A nanobody against a DUF4399 domain-containing protein

A histidine set between a leucine and a phenylalanine marks the strand at the center of this site on the target, a DUF4399 domain-containing protein from Gammaproteobacteria. The binder is a nanobody, numbered sequentially along its chain. All structures and binding outcomes here are computed predictions, with no measurement behind them.

Target sequence: MDKTFKVKFGVEGIALAPAGDQTANTGHHHLLIDVDQLPAENLPIPMDANHLHFGKAQTETEVTLTPGKHTLQLELGDKNHVPFNPVIVSKKITVTVK

Starting nanobody: EVQLQASGGGFVQPGGSLRLSCAASGSTFSNYVIGWFRQAPGKEREFVSAINNPRVTVSYYADSVKGRFTISRDNSKNTVYLQMNSLRAEDTATYYCAPTGIDGDYREGIYWGQGTQVTVSS

Here is the predicted structure of the unmutated complex.
């Protein structure tokens, strides 16, 4: 059964909470979903189904995950979607949905 | 790049519903975030909603359509749908779909196509 989470963005990392939790953090975040290796430095972070760009100072999003193991990680990008040097990333978290 | 075709527009009374379709041909459709935009005459194109991947689904909506519009995706048909309920006159616009970022950012040079007209009127 699919399960919906609220993903909260922060400089230190990602926090998971049940839907409806209002805790917030700020930044220009890219949510990396099921991405094993960080994108190439000095190039824009990809804008695709596994690299979600949140460029409007969003502090959270809802994510619905199907059963199985998933990974989530944040990476900060500048206004041109290029990673900072050194890269600023959260820890990669693993979520398993039964 | 990938070209997408929007369809399903029409005339509807306020409070009514329409379902728009955004179809792609011959591409790796599942790799794209697909977004809906709309443009009324004399206004700038504005973001409506976007969806990424059905296996790890993130859906995002402009505040003006939350609770009334639902975006969904069927990768077996290379199609994204926008179910529009409780339509209002302010929803009148030409609707376009395109590969985008989840919050409506997009690369320059994107192909918008002709779009599909939605008219909400008494």
């Amino acid at each position: 059964m699919d399960k919906t989470f609220k993903v909260k963005f922060g400089v230190e990392g990602i926090a998971l909470a049940p839907a409806g939790d209002q805790t917030a953090n700020t930044g220009h975040h890219h949510l990396l979903i099921d991405v094993d290796q960080l994108p190439a430095e000095n190039l824009p972070i990809p804008m695709d189904a596994n690299h979600l760009h949140f460029g409007k100072a969003q502090t959270e999003t809802e994510v619905t995950l199907t059963p199985g193991k998933h990974t989530l990680q944040l990476e900060l990008g500048d206004k041109n979607h290029v990673p900072f040097n050194p890269v600023i990333v959260s820890k990669k978290i693993t979520v398993t949905v039964k | 790049e990938v070209q997408l075709q929007a369809s399903g527009g029409g005339f509807v009374q306020p409070g009514g519903s329409l379902r728009l379709s955004c179809a792609a041909s011959g591409s790796t459709f599942s790799n794209y975030v697909i977004g809906w935009f709309r443009q009324a005459p004399g206004k700038e194109r504005e973001f409506v909603s976007a969806i990424n991947n059905p296996r790890v689904t993130v859906s995002y909506y402009a505040d003006s359509v939350k609770g009334r519009f639902t975006i969904s995706r069927d990768n077996s048909k290379n199609t994204v749908y926008l179910q529009m309920n409780s339509l209002r006159a302010e929803d009148t616009a030409t609707y376009y779909c395109a590969p985008t970022g989840i919050d409506g950012d997009y690369r320059e040079g994107i192909y918008w196509g002709q779009g599909t007209q939605v008219t909400v009127s008494s």

1. The first candidate puts arginine in place of Asp103, a CDR3 residue that hydrogen-bonds with target Gly55 and Lys56. Predicted binding trails that of the starting design, which remains the running best. No reliable pose emerges. Reversing the charge beside a target lysine is a plausible cause.

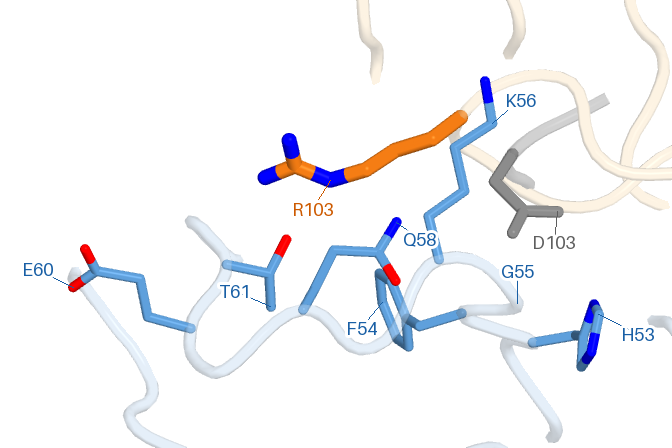
Arginine in place of Asp103 near target Gly55 and Lys56, with the old side chain gray, the new one orange and target residues blue. Only one of the repeated predictions is pictured each time, with dashes for its possible hydrogen bonds; the description keeps to bonds found in a majority of the models.

2. This candidate has tyrosine in place of Asn52 in CDR2 and methionine in place of Thr100 in CDR3. The asparagine hydrogen-bonds to the backbone of target Ala49 and rests against that residue and Leu52, while the threonine grazes target Met47. Should the binder carry both, its affinity is expected to fall. The pose is uncertain, and either larger side chain could be responsible.

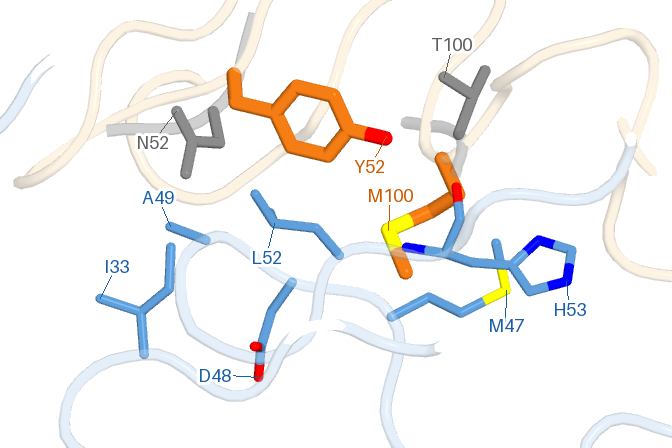
Tyrosine in place of Asn52 and methionine in place of Thr100, with target Met47, Ala49 and Leu52.

3. Next comes leucine in place of Ile102, which lies against target Leu52 and Phe54. Introduced into CDR3, it compromises the predicted affinity, and the binder cannot be placed with confidence. The two side chains are isomers, so this hydrophobic patch seems sensitive to where the chain branches.

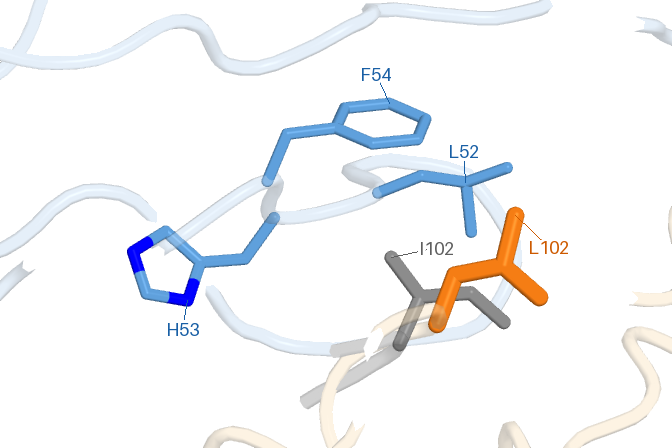
Leucine in place of Ile102, beside target Leu52, His53 and Phe54.

4. CDR2 receives aspartate in place of Pro54, which only brushes target Thr66. With this mutation, modelled binding improves, and the candidate becomes the running best. The aspartate is just as peripheral, so contacts do not explain the gain.

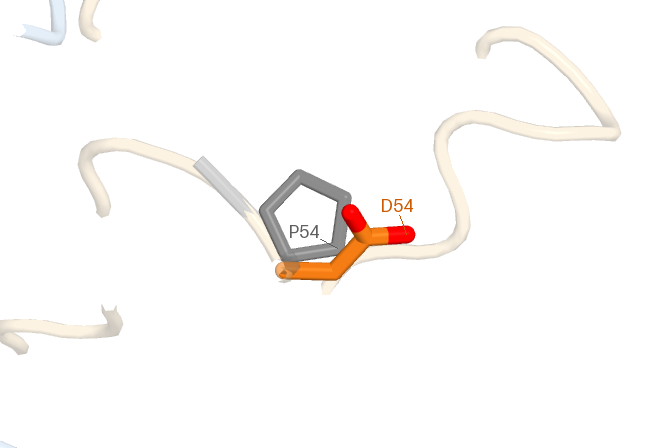
Aspartate in place of Pro54, with no target residue close enough to be drawn.

5. This candidate pairs methionine in place of Asn31 with histidine in place of Ile102. The first position, in CDR1, bonds backbone to backbone with target Ala49, and the second covers target Leu52 and Phe54. Binding-wise, the variant is predicted to be severely impaired, and it has no dependable pose. A polar ring may suit the hydrophobic patch poorly, though the methionine could also contribute.

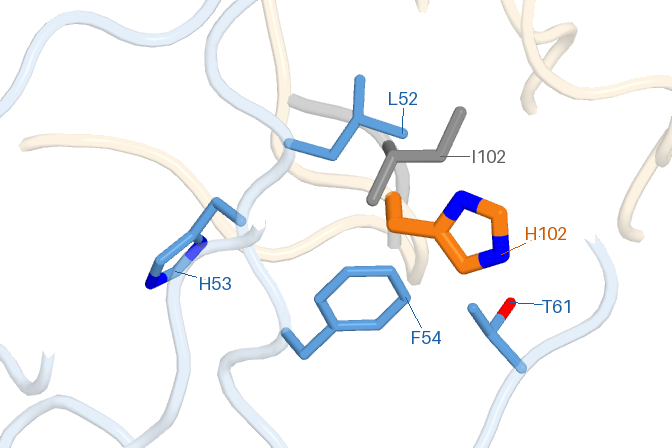
Histidine in place of Ile102, near target Leu52 and Phe54.

6. The mutation here is glutamate in place of Val56, a CDR2 residue nestled against target Ile33, Leu65 and His70. Against the running best, it is predicted to leave a much poorer binder. The pose is unresolved, probably because a carboxylate is costly to bury among nonpolar side chains.

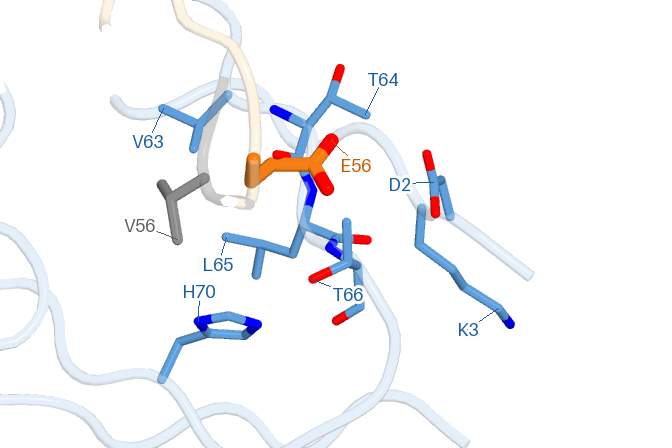
Glutamate in place of Val56, laid onto the earlier design's pose, near target Val63, Leu65 and His70.

7. Alanine in place of Val33 accompanies isoleucine in place of Val58. The former valine leans on target Asp48, the latter on target Leu52 and Val63. Computed binding falls far behind that of the running best, with no convincing placement. Lost packing in CDR1 and crowding in CDR2 are both possible, and this candidate cannot separate them.

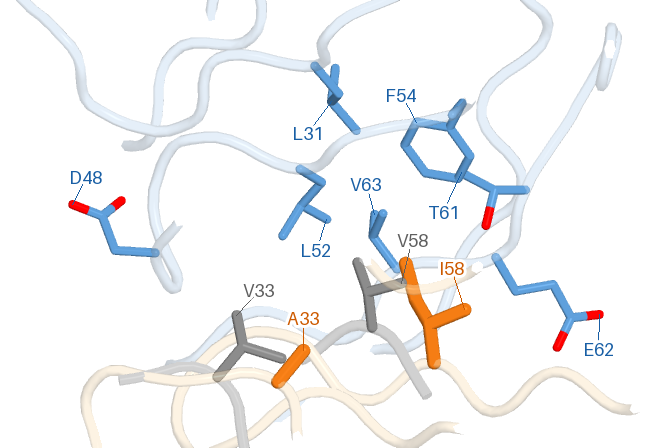
Isoleucine in place of Val58 and alanine in place of Val33, with target Asp48, Leu52 and Val63.

8. This candidate has phenylalanine in place of Asn52, which bonds to the backbone of target Ala49 and touches target Leu52. Should the binder carry it, affinity is expected to drop sharply. No trustworthy pose results. The ring cannot supply the amide's hydrogen bond and may be too large for the space.

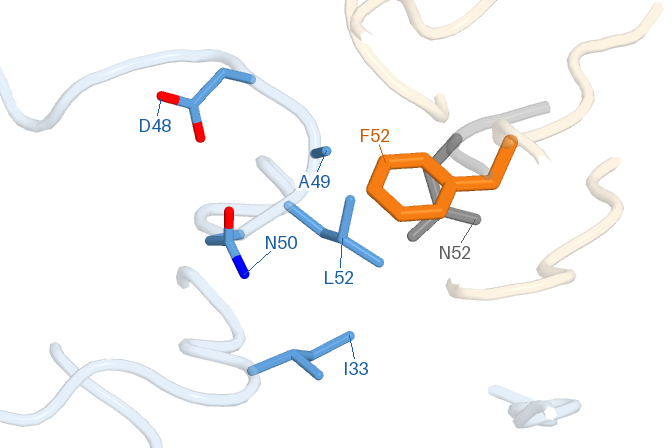
Phenylalanine in place of Asn52, near target Ala49 and Leu52.

9. CDR2 takes tyrosine in place of Thr57, whose backbone pairs with that of target Thr64. The mutation gives a lower predicted affinity and leaves the pose in doubt. Tyrosine could form the same backbone bond, so its bulk or the loss of a strand-favoring β-branch may be the cause.

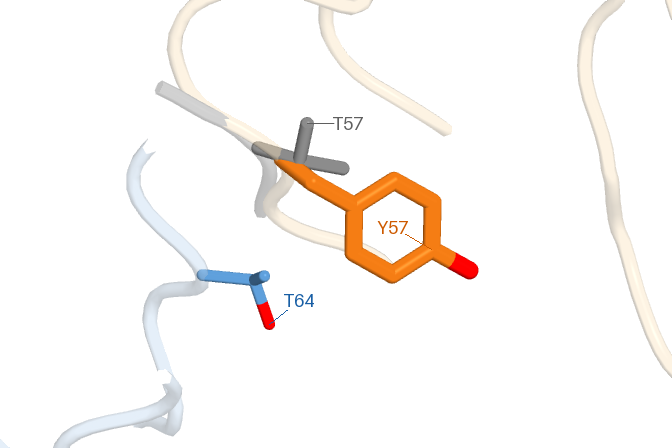
Tyrosine in place of Thr57, beside target Thr64.

10. Next is isoleucine in place of Val56, the residue against target Ile33, Leu65 and His70. With it, predicted binding improves, making this the running best. Isoleucine keeps target Ile33 and Leu65 but leaves His70, and its extra carbon may fill the nonpolar hollow better. Elsewhere, binder Asn52 shifts its packing from target Leu52 to Ala49, binder Asp105 gains a hydrogen bond to target His81, and binder Arg55 loses part of its bonding to target Thr66.

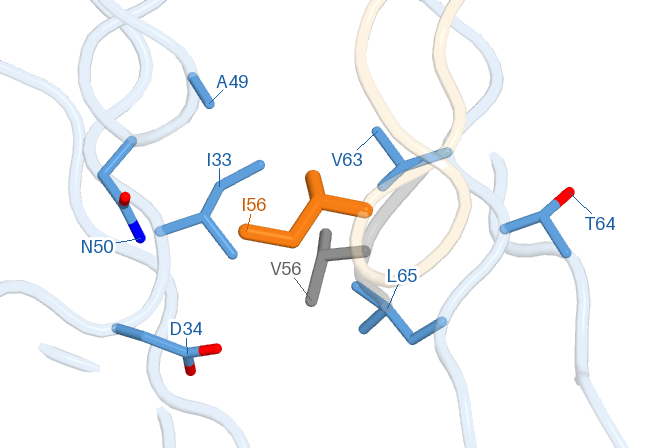
Isoleucine in place of Val56, among target Ile33, Val63 and Leu65.

11. This candidate carries serine in place of Asp54, which skims target Asp2 and Thr66. Binding-wise, the variant is predicted to be impaired. Serine lies loosely near target Ile33, Ala49 and Asn50, and binder Ile56 picks up target His70. These contacts offer no clear explanation, though aspartate may help shape the loop.

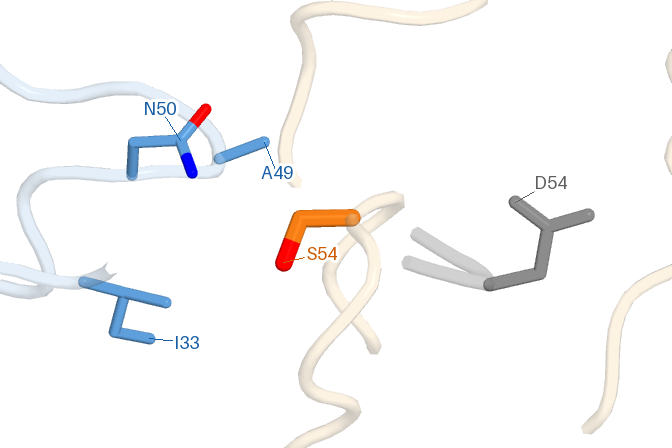
Serine in place of Asp54, with the old binder laid onto the new pose, near target Ile33, Ala49 and Asn50.

12. Tyrosine in place of Asn52 now appears alone, removing the amide that lies against target Ala49 and bonds to its backbone. Against the running best, it is predicted to make a far poorer binder, without a credible pose. Together with the phenylalanine result, this suggests that an aromatic ring does not fit here, even with a hydroxyl.

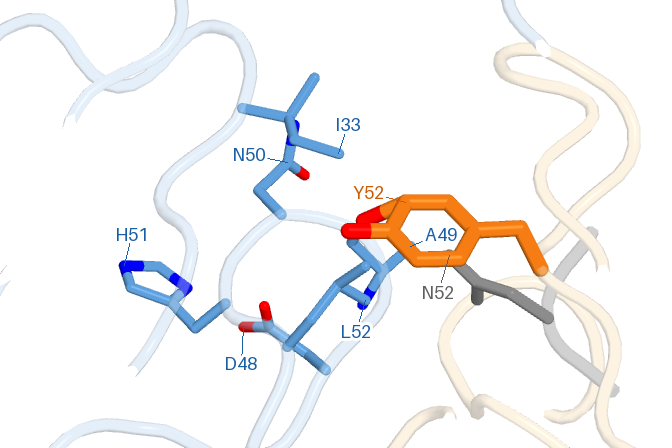
Tyrosine in place of Asn52, near target Asp48, Ala49 and Leu52.

13. This candidate combines proline in place of Val33 with isoleucine in place of Thr57. The valine by now only grazes target Asp48, Ala49 and Leu52, and the threonine pairs with the backbone of target Thr64. Predicted binding surpasses that of the running best, and both mutations carry forward. Proline and neighboring Tyr32 settle against target Asp48. Ile57 keeps the backbone bond and adds side-chain contact with target Thr64, while binder Ile56 reaches target Asn50. Closer packing in either loop could account for the gain.

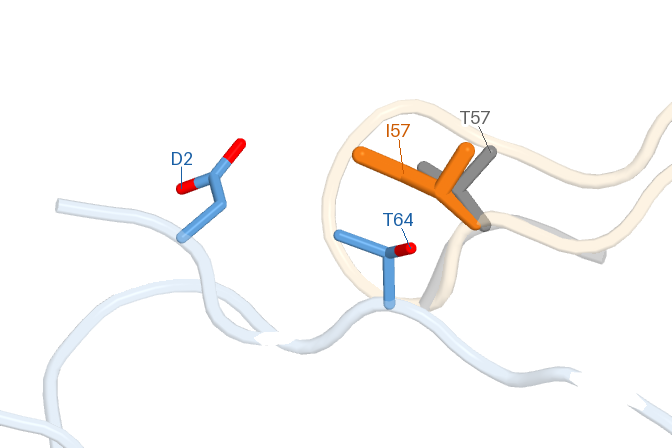
Isoleucine in place of Thr57, with target Asp2 and Thr64.

14. CDR3 receives threonine in place of Asp105 and tyrosine in place of Arg107. The aspartate lies on target Met47 and His53 and bonds to His81, while the arginine brushes target Pro44, Ile45 and Met47. Should the binder carry both, affinity is expected to hold steady, so the running best stands. Threonine keeps the packing and bonds to target His53 instead. Tyrosine meets target Met47 and bonds to the backbone of Ile45. Binder Asp103 gains contact with target His53, but binder Tyr60 loses its packing against target Gln58, so the changes may offset each other.

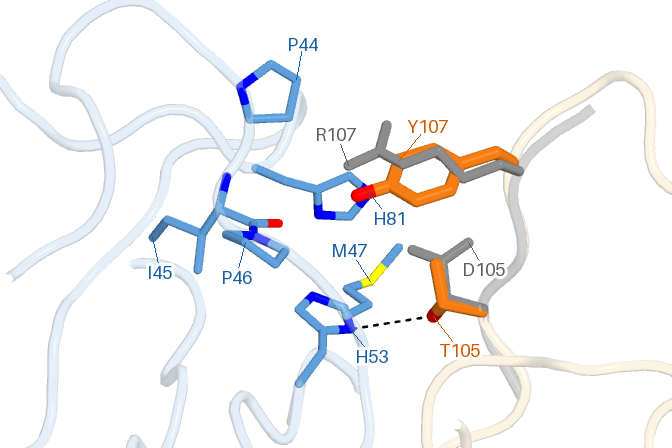
Threonine in place of Asp105 and tyrosine in place of Arg107, with target Ile45, Met47, His53 and His81.

15. Here threonine in place of Asp105 comes with glycine in place of Ile110. The aspartate contacts target Met47, His53 and His81, and the isoleucine has no lasting partner. The pair gives a conserved predicted affinity and is not adopted. Threonine moves to target Gly55 and Lys56, binder Tyr106 meets target His81, and binder Tyr60 again loses its packing against target Gln58. Glycine makes no steady contact. This end of CDR3 appears able to rearrange at little cost.

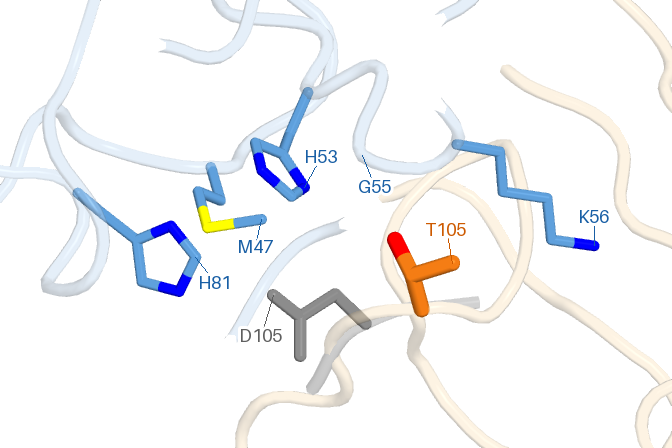
Threonine in place of Asp105, among target Met47, His53, Gly55, Lys56 and His81.

16. This candidate has threonine in place of Ile56, which sits against target Ile33, Asn50 and Leu65. With it, modelled binding weakens greatly. Threonine still reaches target Ile33 and Leu65 but loses Asn50, while binder Asn52 regains target Leu52 and binder Asp105 bonds to target His53. Threonine is close to valine in shape, so a hydroxyl in nonpolar surroundings is the likely cost.

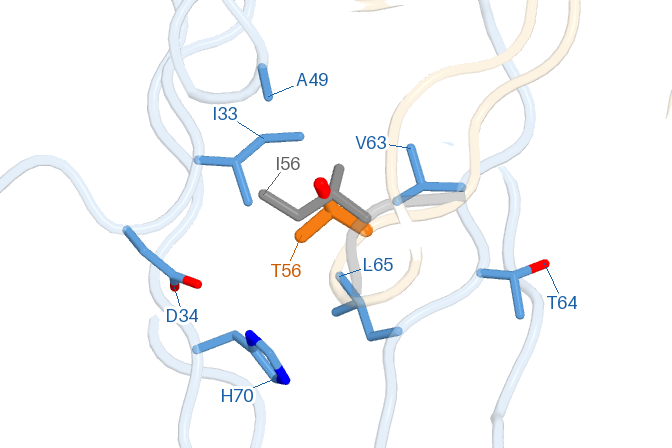
Threonine in place of Ile56, near target Ile33 and Leu65.

17. Threonine in place of Asp105 is now the sole mutation, at the position touching target Met47, His53 and His81. Binding-wise, the variant is predicted to be essentially unchanged, and the aspartate stays. Threonine keeps the packing and moves the hydrogen bond from target His81 to His53, which binder Asp103 now also touches. A negative charge seems unnecessary here.

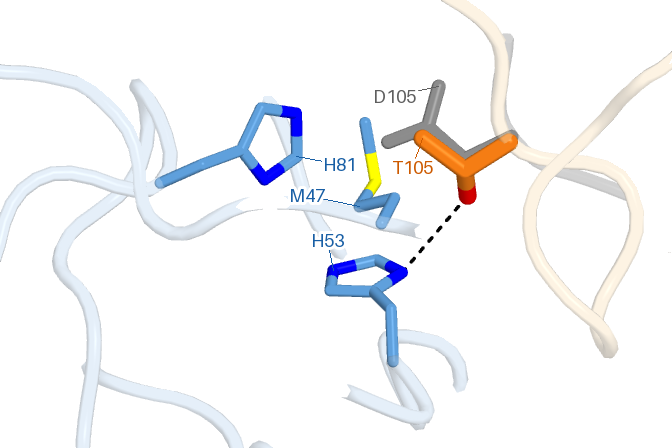
Threonine in place of Asp105, with target Met47, His53 and His81.

18. The next mutation is tyrosine in place of Ile56, again at the contact with target Ile33, Asn50 and Leu65. Against the running best, it is predicted to leave a poorer binder. The ring keeps target Ile33 and both touches and hydrogen-bonds to Asp34, and binder Asn52 regains target Leu52. Contact with target Asn50 and Leu65 is lost, however, and the new bond apparently cannot make up for a compact aliphatic fit.

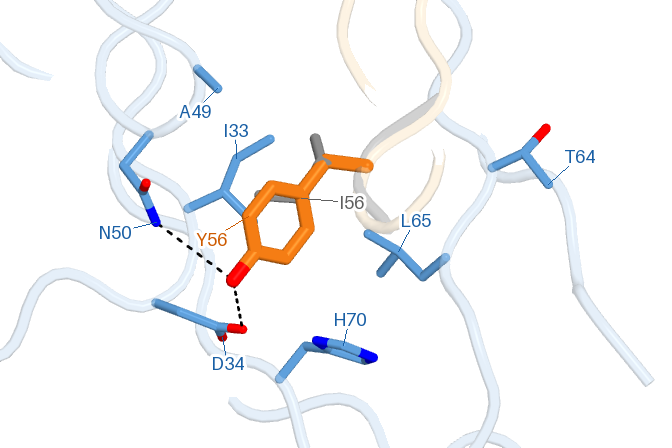
Tyrosine in place of Ile56, near target Ile33, Asp34 and Leu65.

19. This candidate has threonine in place of Ile57 and serine in place of Asp105. The isoleucine pairs with and lies against target Thr64, and the aspartate contacts target Met47, His53 and His81. Predicted binding trails that of the running best. Threonine keeps only the backbone bond, and serine only a hydrogen bond to target His53. Both positions lose packing, so either may be responsible.

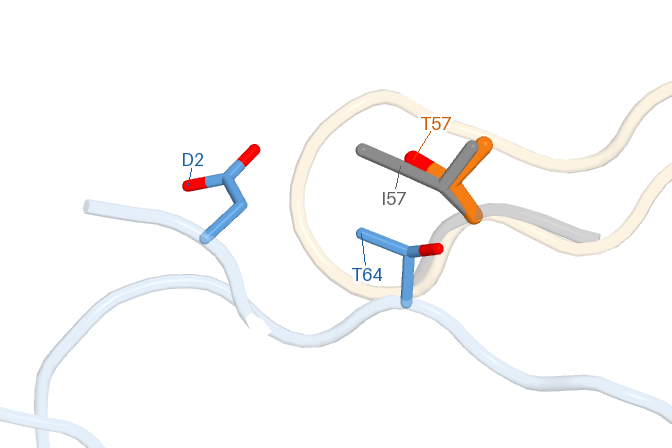
Threonine in place of Ile57, with target Asp2 and Thr64.

The overall best is candidate 13, which carries proline in place of Val33, aspartate in place of Pro54, isoleucine in place of Val56 and isoleucine in place of Thr57. It is predicted to bind far better than the starting nanobody, with moderate confidence in the modelled interface.

Final nanobody: EVQLQASGGGFVQPGGSLRLSCAASGSTFSNYPIGWFRQAPGKEREFVSAINNDRIIVSYYADSVKGRFTISRDNSKNTVYLQMNSLRAEDTATYYCAPTGIDGDYREGIYWGQGTQVTVSS

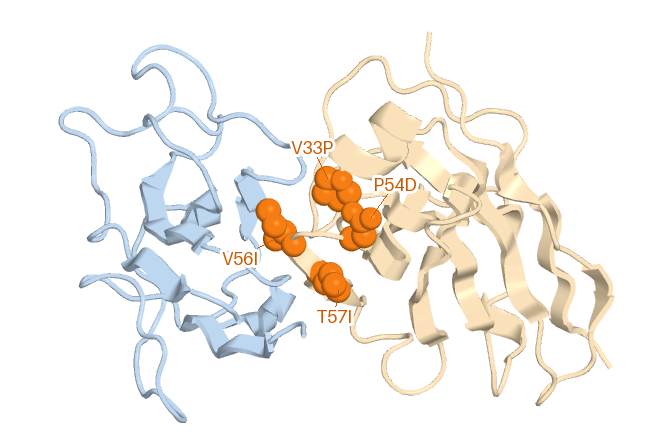
The final complex, with the target pale blue, the binder pale orange and side chains that differ from the start as orange spheres.

The predictions favor a CDR2 that pairs its backbone with target Thr64 and Thr66 and presents compact, branched hydrophobic side chains. Binder position 56 does best with isoleucine against target Ile33 and Leu65, while glutamate, threonine and tyrosine all fare worse. Binder Val58 and Ile102 cover target Leu52, Val63 and Phe54, and even leucine is disfavored at 102. Binder Pro33 and Ile57 are favored as a pair, against target Asp48 and Thr64 respectively.

Among polar positions, the predictions favor binder Asn52 bonding to the backbone of target Ala49, Asp103 beside target Lys56, and Asp54 for reasons the contacts leave open. Binder position 105 accepts aspartate or threonine near target Met47 and His53. The changes to avoid are aromatic rings at binder position 52, tyrosine at 57, arginine at 103, and a charged or polar side chain at 56.